# A nanobody interface with an ABM domain-containing protein

Target, an ABM domain-containing protein: MSDIAPATLPEPPYYVVVFSALITKGCEDYDERAAHMLELAFEQPGFLGIDSALSGSGLGITVSYWRDDASIRAWRDQAEHAVTRAEGRERWYEKFVVHVARVERSYSYTRPARS

Starting nanobody: QLQLVESGGGLVQAGGSMRLSCAASGTFRIIFAGWHRQAPGKQRELVARIGKSKTAYDDSVKGRFTISRDNTKNTVYLQMNSLKVEDTAVYYCAALGYDKDTGEFLAFNYWGQGTQVTVSS

Folding the sequences together gives this model.
């Protein structure tokens, strides 16, 4: 039985990018393009992890974790990502917000195994 | 129903080889994946990870372990060579992925249940 879990991360400090977006309906290629962007992000220097979900209402939230701010800026400026971000403003997103923050503390809980 | 199923673990002599497999069920698409391990009394640690084609390894396994994936079989592998007693642990497959047939993009981090690898001296 497979378990879903949040990204596993090192001890703080590190950086987080929270991307909250309302996705335009009818974008048939969104899933494939989003998956490709996640594949590229995974391979970027300084990438630590990611959690992503899109609700049935069209609200998508992607939280990515990075070693430092320089890594976030490099990812923003990565050539394919920059083109995809511009395309997203034209085709995929009705609105979005991005938060960039430094994580000072983290806490986790794992339910103990039962019987 | 999305599942990651590990197989291939067991008992092996030091110096031996073993291949772990992690099969994703259904229409699950793996975006990226990794193998982690947890020895008794220790925290779970990343062993190897793979994106579309790029790989990375913990220093303790570099040159001995190889991670690979076969998208046609929806499976991730860890080839372990020159095994040492210190490699004894429960090995877990982890993957970020989504079900491409649901009409929703829900990319979650999934974990298998683990497979025991025991290396005897």
């Amino acid at each position: 039985m497979s378990d879903i879990a949040p990204a596993t991360l090192p001890e703080p400090p590190y950086y987080v990018v929270v991307f909250s977006a309302l996705i335009t309906k009818g974008c048939e290629d969104y899933d494939e393009r989003a998956a490709h962007m996640l594949e590229l992000a995974f391979e970027q220097p300084g990438f630590l992890g990611i959690d992503s979900a899109l609700s049935g209402s069209g609200l998508g939230i992607t939280v990515s974790y990075w070693r430092d701010d320089a890594s976030i800026r490099a990812w923003r400026d990565q050539a394919e990502h920059a083109v995809t971000r511009a395309e997203g403003r034209e085709r995929w997103y009705e609105k979005f917000v991005v938060h960039v923050a430094r994580v000072e503390r983290s806490y986790s809980y794992t339910r103990p195994a039962r019987s | 129903q999305l599942q990651l199923v590990e197989s291939g673990g067991g008992l092996v002599q030091a110096g031996g080889s073993m291949r772990l497999s992690c099969a994703a069920s259904g229409t699950f698409r793996i975006i990226f994946a990794g193998w982690h391990r947890q020895a008794p009394g220790k925290q779970r640690e990343l062993v190897a990870r793979i994106g579309k084609s790029k790989t990375a390894y913990d220093d303790s396994v570099k040159g001995r372990f190889t991670i690979s994936r076969d998208n046609t079989k929806n499976t991730v592998y860890l080839q372990m060579n020159s095994l040492k007693v210190e490699d004894t642990a429960v090995y877990y497959c982890a993957a970020l992925g989504y079900d491409k047939d649901t009409g929703e993009f829900l990319a979650f981090n999934y974990w298998g249940q683990g497979t025991q690898v025991t290396v005897s001296s």

The site combined a target helix spanning Y30 to E43, a neighbouring strand from L48 to L54, and the N-terminal segment. The helix offered both acidic residues and hydrophobic surface. The nanobody's CDR1 and CDR2 faced the helix, while CDR3 reached all three parts. Numbering is sequential along each chain and follows no antibody scheme.

All structures and outcomes here were computed, and none was measured. Each variant was built on the current lead and compared with it.

## The helix and its neighbouring strand

The first variant combined R29W and F105N. Binder R29 had formed salt bridges with target E32 and E39, while F105 lay against target D31, A34, A35, L38 and L54. The predicted outcome was a loss of affinity, and the starting design stayed. No reliable pose emerged. Losing either the charge pairing or the aromatic packing could have been responsible.

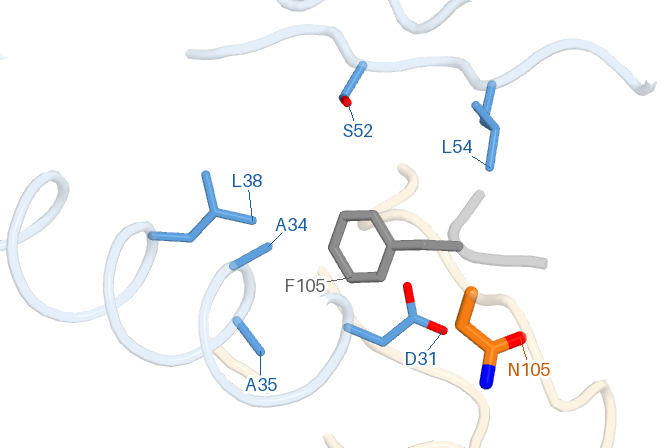
F105N near target D31, A34, A35, L38 and L54, with the old side chain gray, the new one orange and target residues blue. Each close-up shows one of several predicted models, with close polar atoms joined by dashes; the text follows the consensus of the predictions, so the two can differ.

L106D replaced a leucine that rested on target A53 and L54. It was expected to raise affinity, and the variant became the current lead. The aspartate hydrogen-bonded to the backbone of target L54, and binder F108 gained contact with target A53. This strand edge may have suited a polar partner better than a hydrophobic one.

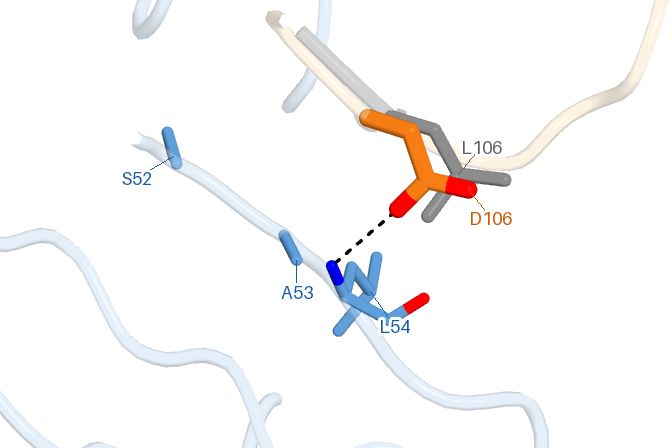
L106D beside target S52, A53 and L54.

K52R changed a lysine that lay against target E39 and made a backbone hydrogen bond to target E43. It was likely a wash and was not kept. Arginine formed a salt bridge with target E39 and a hydrogen bond to target H36, apparently trading one set of polar contacts for a comparable one.

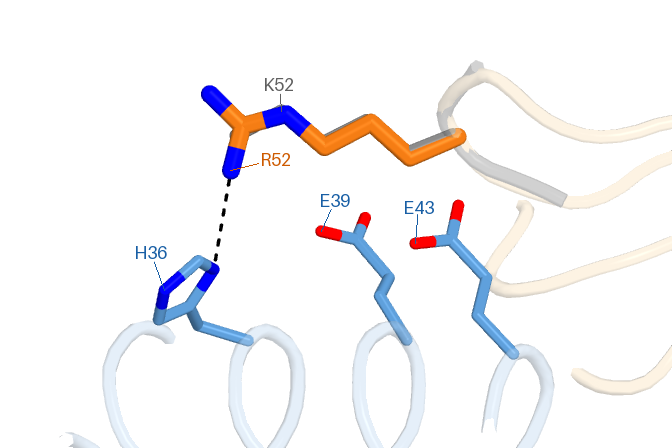
K52R with target H36, E39 and E43.

G103Y and F108M came together. Binder G103 had grazed target D31, and F108 had contacted target I4 and A53. Modeling suggested that the binder lost affinity. Tyrosine still only skimmed D31, methionine kept I4 but lost A53, and the hydrogen bonding between binder A107 and target S52 shifted. Reduced packing was a possible cause, though neither replacement was tested alone.

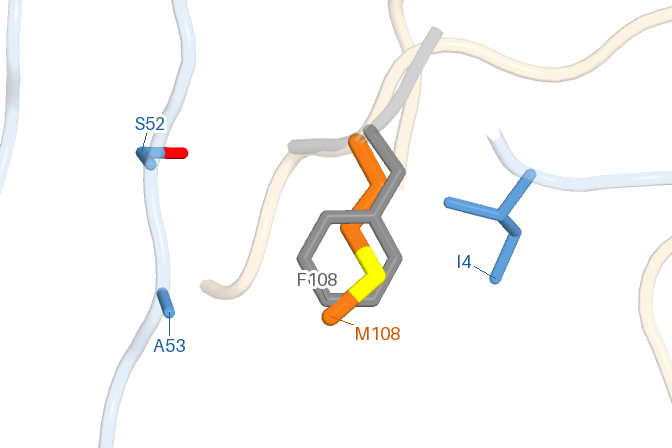
F108M with target I4, S52 and A53.

## The hydrophobic face of the helix

F32V shortened a CDR1 side chain that touched target F42, F47 and I50. The model indicated a weaker interface. Valine reached only F42, and binder Y98 and F108 also lost contacts. The ring was probably needed to span the patch between helix and strand.

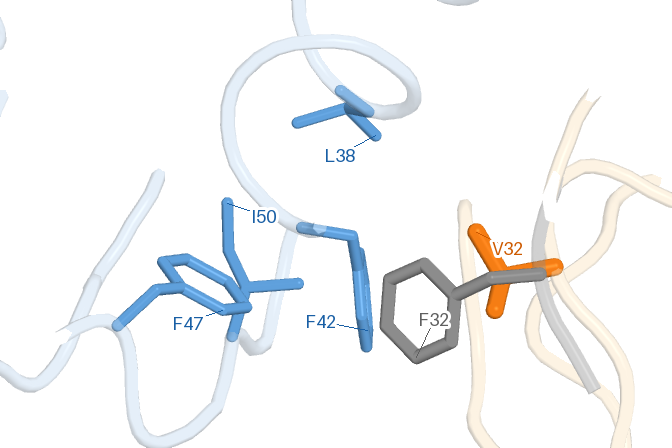
F32V among target L38, F42, F47 and I50.

F105Y was paired with Y110A. In the current lead, F105 nestled against target Y30, D31, A34, A35 and L38, and Y110 covered target I4. The prediction was a large loss of affinity, with no dependable pose. The added hydroxyl may have fitted poorly against the helix, or alanine may have left I4 uncovered.

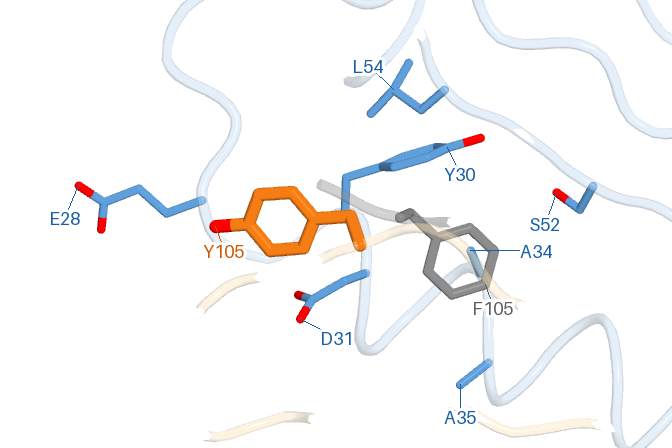
F105Y near target Y30, D31, A34, A35 and L54.

G51E and E104D altered two lightly engaged residues: G51 brushed target F42 and E43, and E104 brushed target D31 and L54 to G56. The pair was expected to lower affinity sharply. The complex could not be placed with confidence. A new carboxylate near target E43 could have brought both crowding and repulsion.

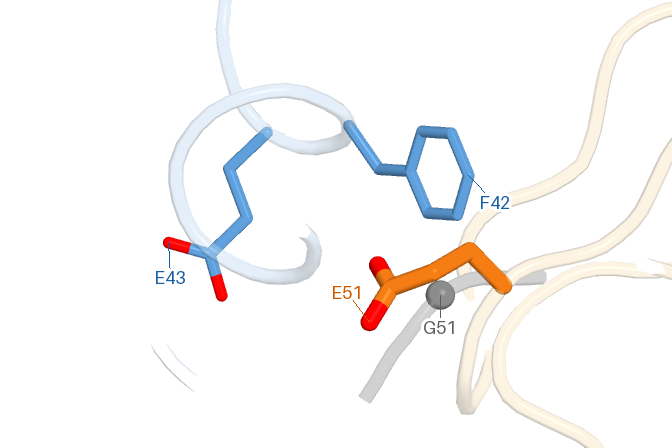
G51E beside target F42 and E43.

G51I changed the same glycine, this time with A107M, whose original alanine paired backbone to backbone with target S52. This was likely a major setback, again without a trustworthy pose. Both variants at binder position 51 were consistent with little room for a side chain, but each carried another replacement.

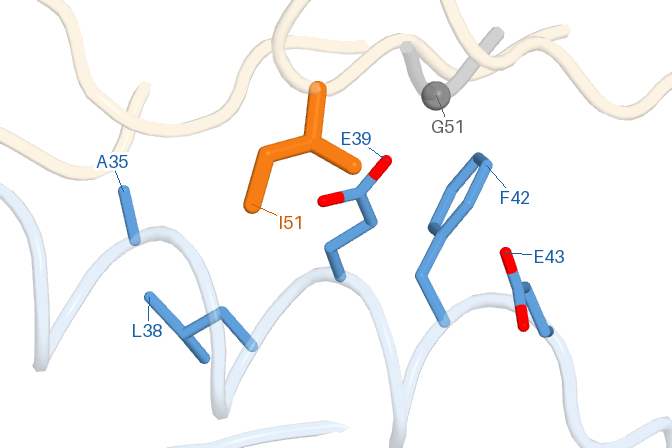
G51I with target A35, L38, E39, F42 and E43.

K100H and F105W changed a lysine with no steady target contact and the phenylalanine seated on the helix. In the modeling, the binder lost affinity. Histidine gained a hydrogen bond to target E32, but tryptophan gave up the helix contacts and only grazed target L54. Together with the asparagine and tyrosine variants, this suggested a site fitted to phenylalanine, although no variant isolated that position.

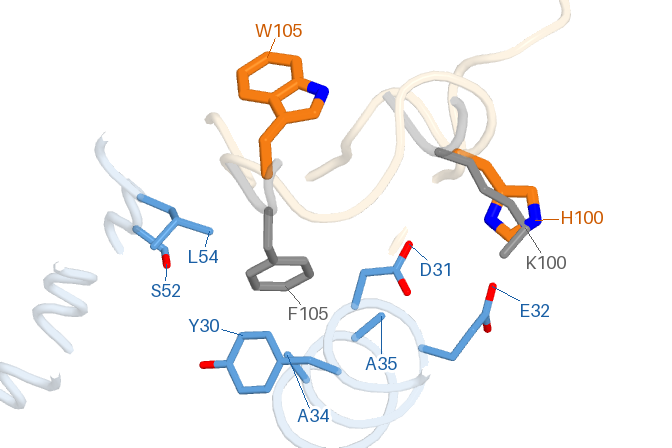
F105W and K100H near target Y30, D31, E32, A35 and L54.

K54G and G103K removed a lysine that leaned on target E43 and added one where glycine had skimmed target D31. The predicted result was a steep drop in affinity. No reliable pose was available to explain it, though losing a positive side chain beside E43 may have contributed.

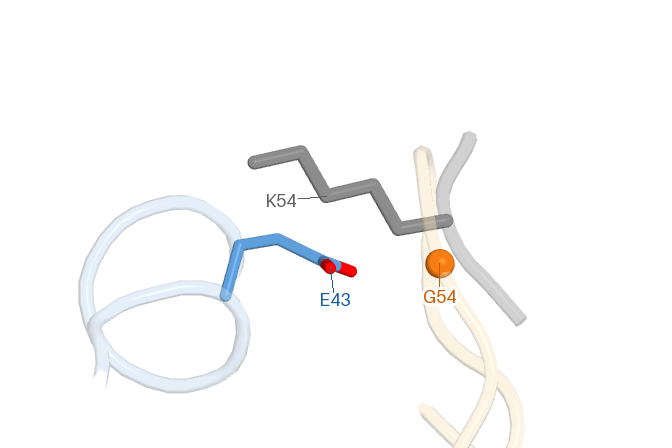
K54G beside target E43.

L96S replaced a CDR3 leucine in contact with target I50. This single replacement was expected to lower affinity greatly, and it left the pose uncertain. A small polar side chain probably could not fill the hydrophobic space. The current lead still carried only L106D.

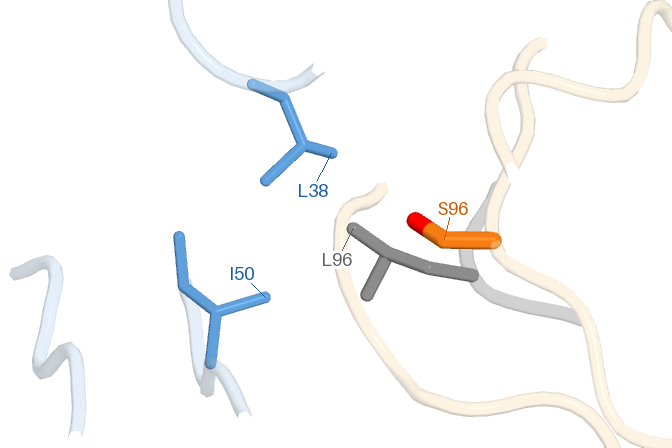
L96S with target L38 and I50.

## The strand edge and the rim of the helix

G97A and F108Q changed a glycine without steady target contact and the ring lying on target I4 and A53. The pair was likely an improvement, and both joined L106D in the current lead. Glutamine kept the I4 contact and hydrogen-bonded to the backbone of target S52, while alanine made no steady contact. Binder E104 gained packing on target L54, and F105 a backbone hydrogen bond to target D31, as binder D106 and A107 lost their bonds to the strand. Glutamine's bond or a stiffer loop from alanine could each have helped.

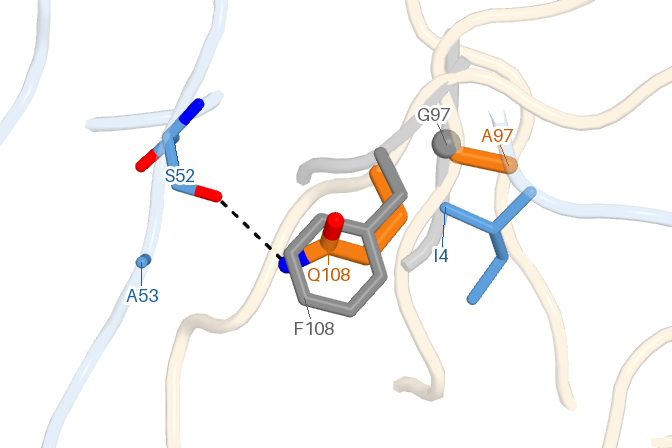
F108Q and G97A with target I4, S52 and A53.

I31Y and E104W enlarged two side chains. Binder I31 had touched target A35, L38 and E39, and E104 had touched target L54. The model pointed to a much weaker interface. Tryptophan spread over target Y30, A34, L38 and T62, but tyrosine lost E39, binder R29 lost its salt bridge to that residue, and binder F32 left target I50. The new contacts apparently came at the cost of the established fit.

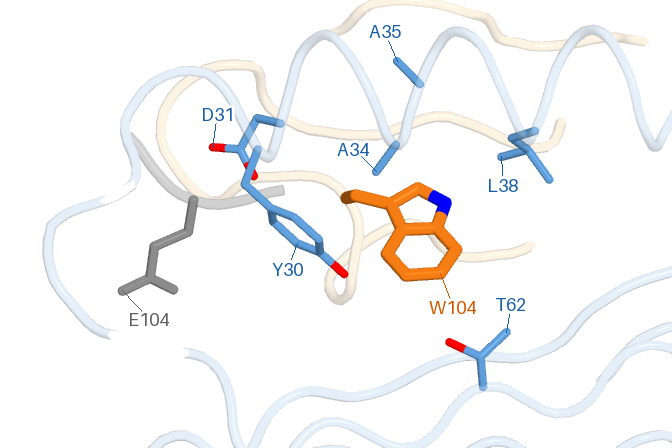
E104W near target Y30, D31, A34, L38 and T62, with the old binder laid onto the new pose.

Y98N removed a ring that rested on target D31 and A35. Modeling suggested that affinity fell. Asparagine found no steady contact. Binder S53 gained a hydrogen bond to target E43, but the links from binder R29 to target E39 and from binder F105 to target D31 disappeared. The tyrosine may have helped hold both loops against the helix.

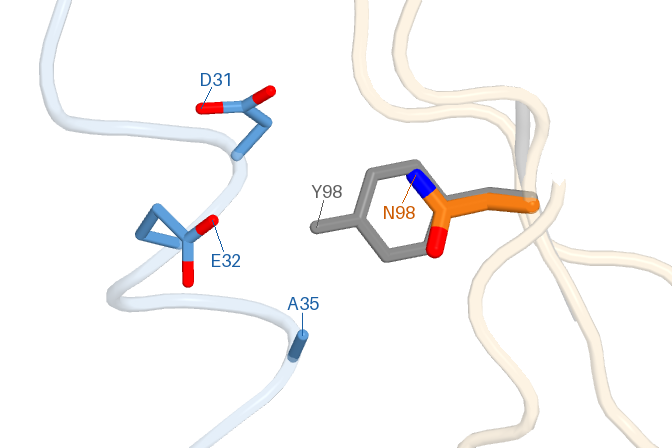
Y98N with target D31, E32 and A35.

D106A and Q108L made two polar positions hydrophobic. Binder D106 by then only brushed target A53 and L54, while Q108 touched target I4 and bonded to the backbone of target S52. A large loss of affinity was predicted. Leucine kept I4 without the hydrogen bond, alanine remained marginal, and binder E104 and F105 lost contacts. This agreed with a preference for polar groups along the strand, without showing which replacement mattered more.

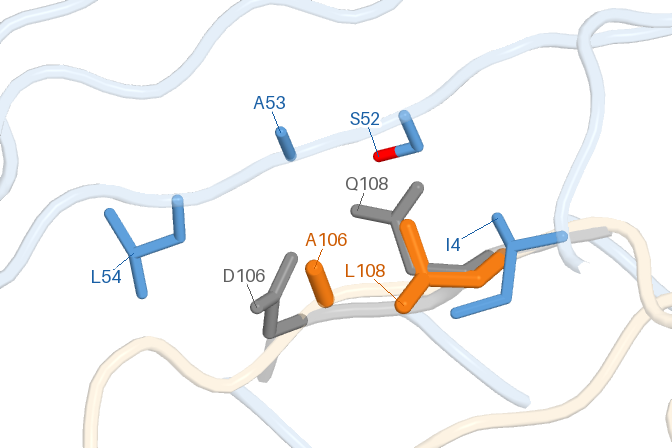
Q108L and D106A with target I4, S52, A53 and L54.

## CDR2 and the surface between helix and strand

S53R lengthened a serine that lightly touched target E43. It was expected to leave affinity about intact and was not carried forward. The new residue made a backbone hydrogen bond to E43, while binder Y98 lost contact with target D31. No salt bridge appeared, which may explain why the extra charge brought no benefit.

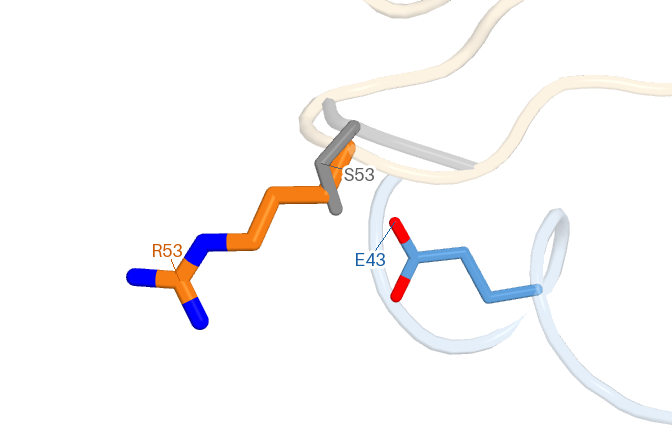
S53R beside target E43.

A56N and L96F changed an alanine with no steady target contact and the leucine on target I50. This was likely an improvement, and both entered the current lead. Phenylalanine reached target L38, I50 and S52, whereas asparagine only grazed target F42. Binder H36 also met target T8, binder R49 bonded to the backbone of target L48, and binder K52 formed a salt bridge with target E39. Fuller hydrophobic packing would fit both this result and L96S, though a contribution from A56N could not be excluded.

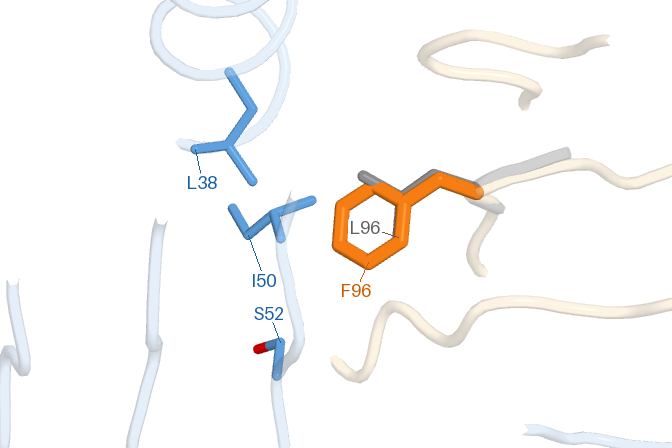
L96F with target L38, I50 and S52.

R49I was combined with D106G. Binder R49 lay on target F42 and bonded to the backbone of target L48, and D106 rested on target L54. According to the model, the interface weakened greatly. Isoleucine kept F42 but lost the hydrogen bond, and glycine hardly reached the strand. Binder H36 lost target T8, and binder F105 lost target D31. The missing bond, a more flexible CDR3, or both may have been responsible.

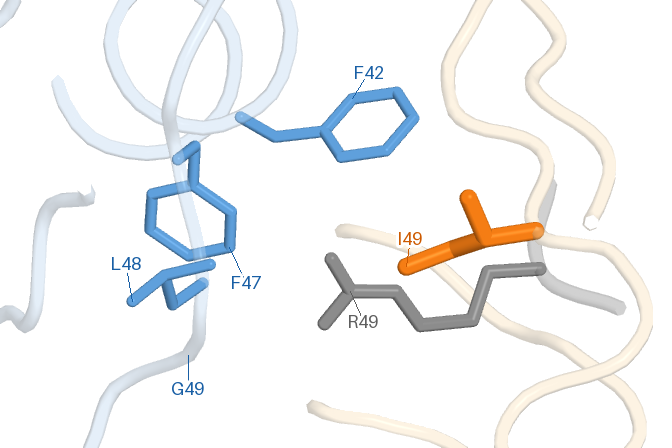
R49I with target F42, F47, L48 and G49.

## The whole interface

The best design carried A56N, L96F, G97A, L106D and F108Q. It was predicted to be far better than the starting nanobody, with a confidently modelled interface.

Final nanobody: QLQLVESGGGLVQAGGSMRLSCAASGTFRIIFAGWHRQAPGKQRELVARIGKSKTNYDDSVKGRFTISRDNTKNTVYLQMNSLKVEDTAVYYCAAFAYDKDTGEFDAQNYWGQGTQVTVSS

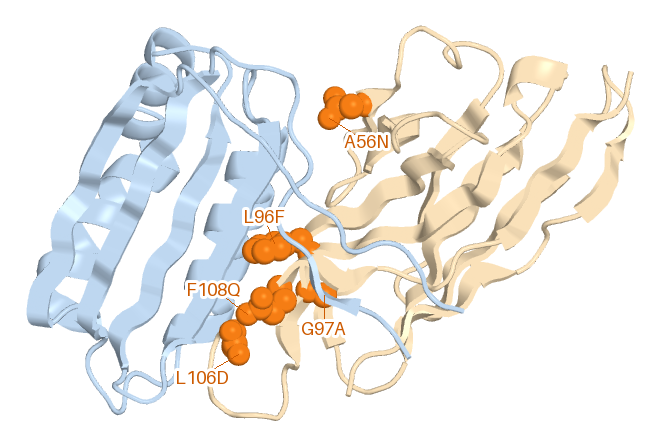
The final complex, with the target pale blue, the binder pale orange and side chains that differ from the start as orange spheres.

The predictions favored a hydrophobic, largely aromatic centre: binder F32 on target F42, F47 and I50, binder F96 on target L38 and I50, and binder I31, Y98 and F105 along the helix. Single replacements supported the need for bulk at 32, 96 and 98, while the evidence for 31 and 105 came from pairs.

Around that centre, they favored polar side chains beside the target strand, namely aspartate at binder 106, glutamine at 108 and arginine at 49. The best design also kept binder R29, K52 and K54 against the helix's glutamates, and the untested backbone pairing of binder N109 and W111 with target A5 and D3.

The predictions disfavored shrinking the central side chains, as well as variants that replaced binder G51, G103 or F105, or put large rings at 31 and 104 together. Arginine at binder 52 or 53 offered no clear gain.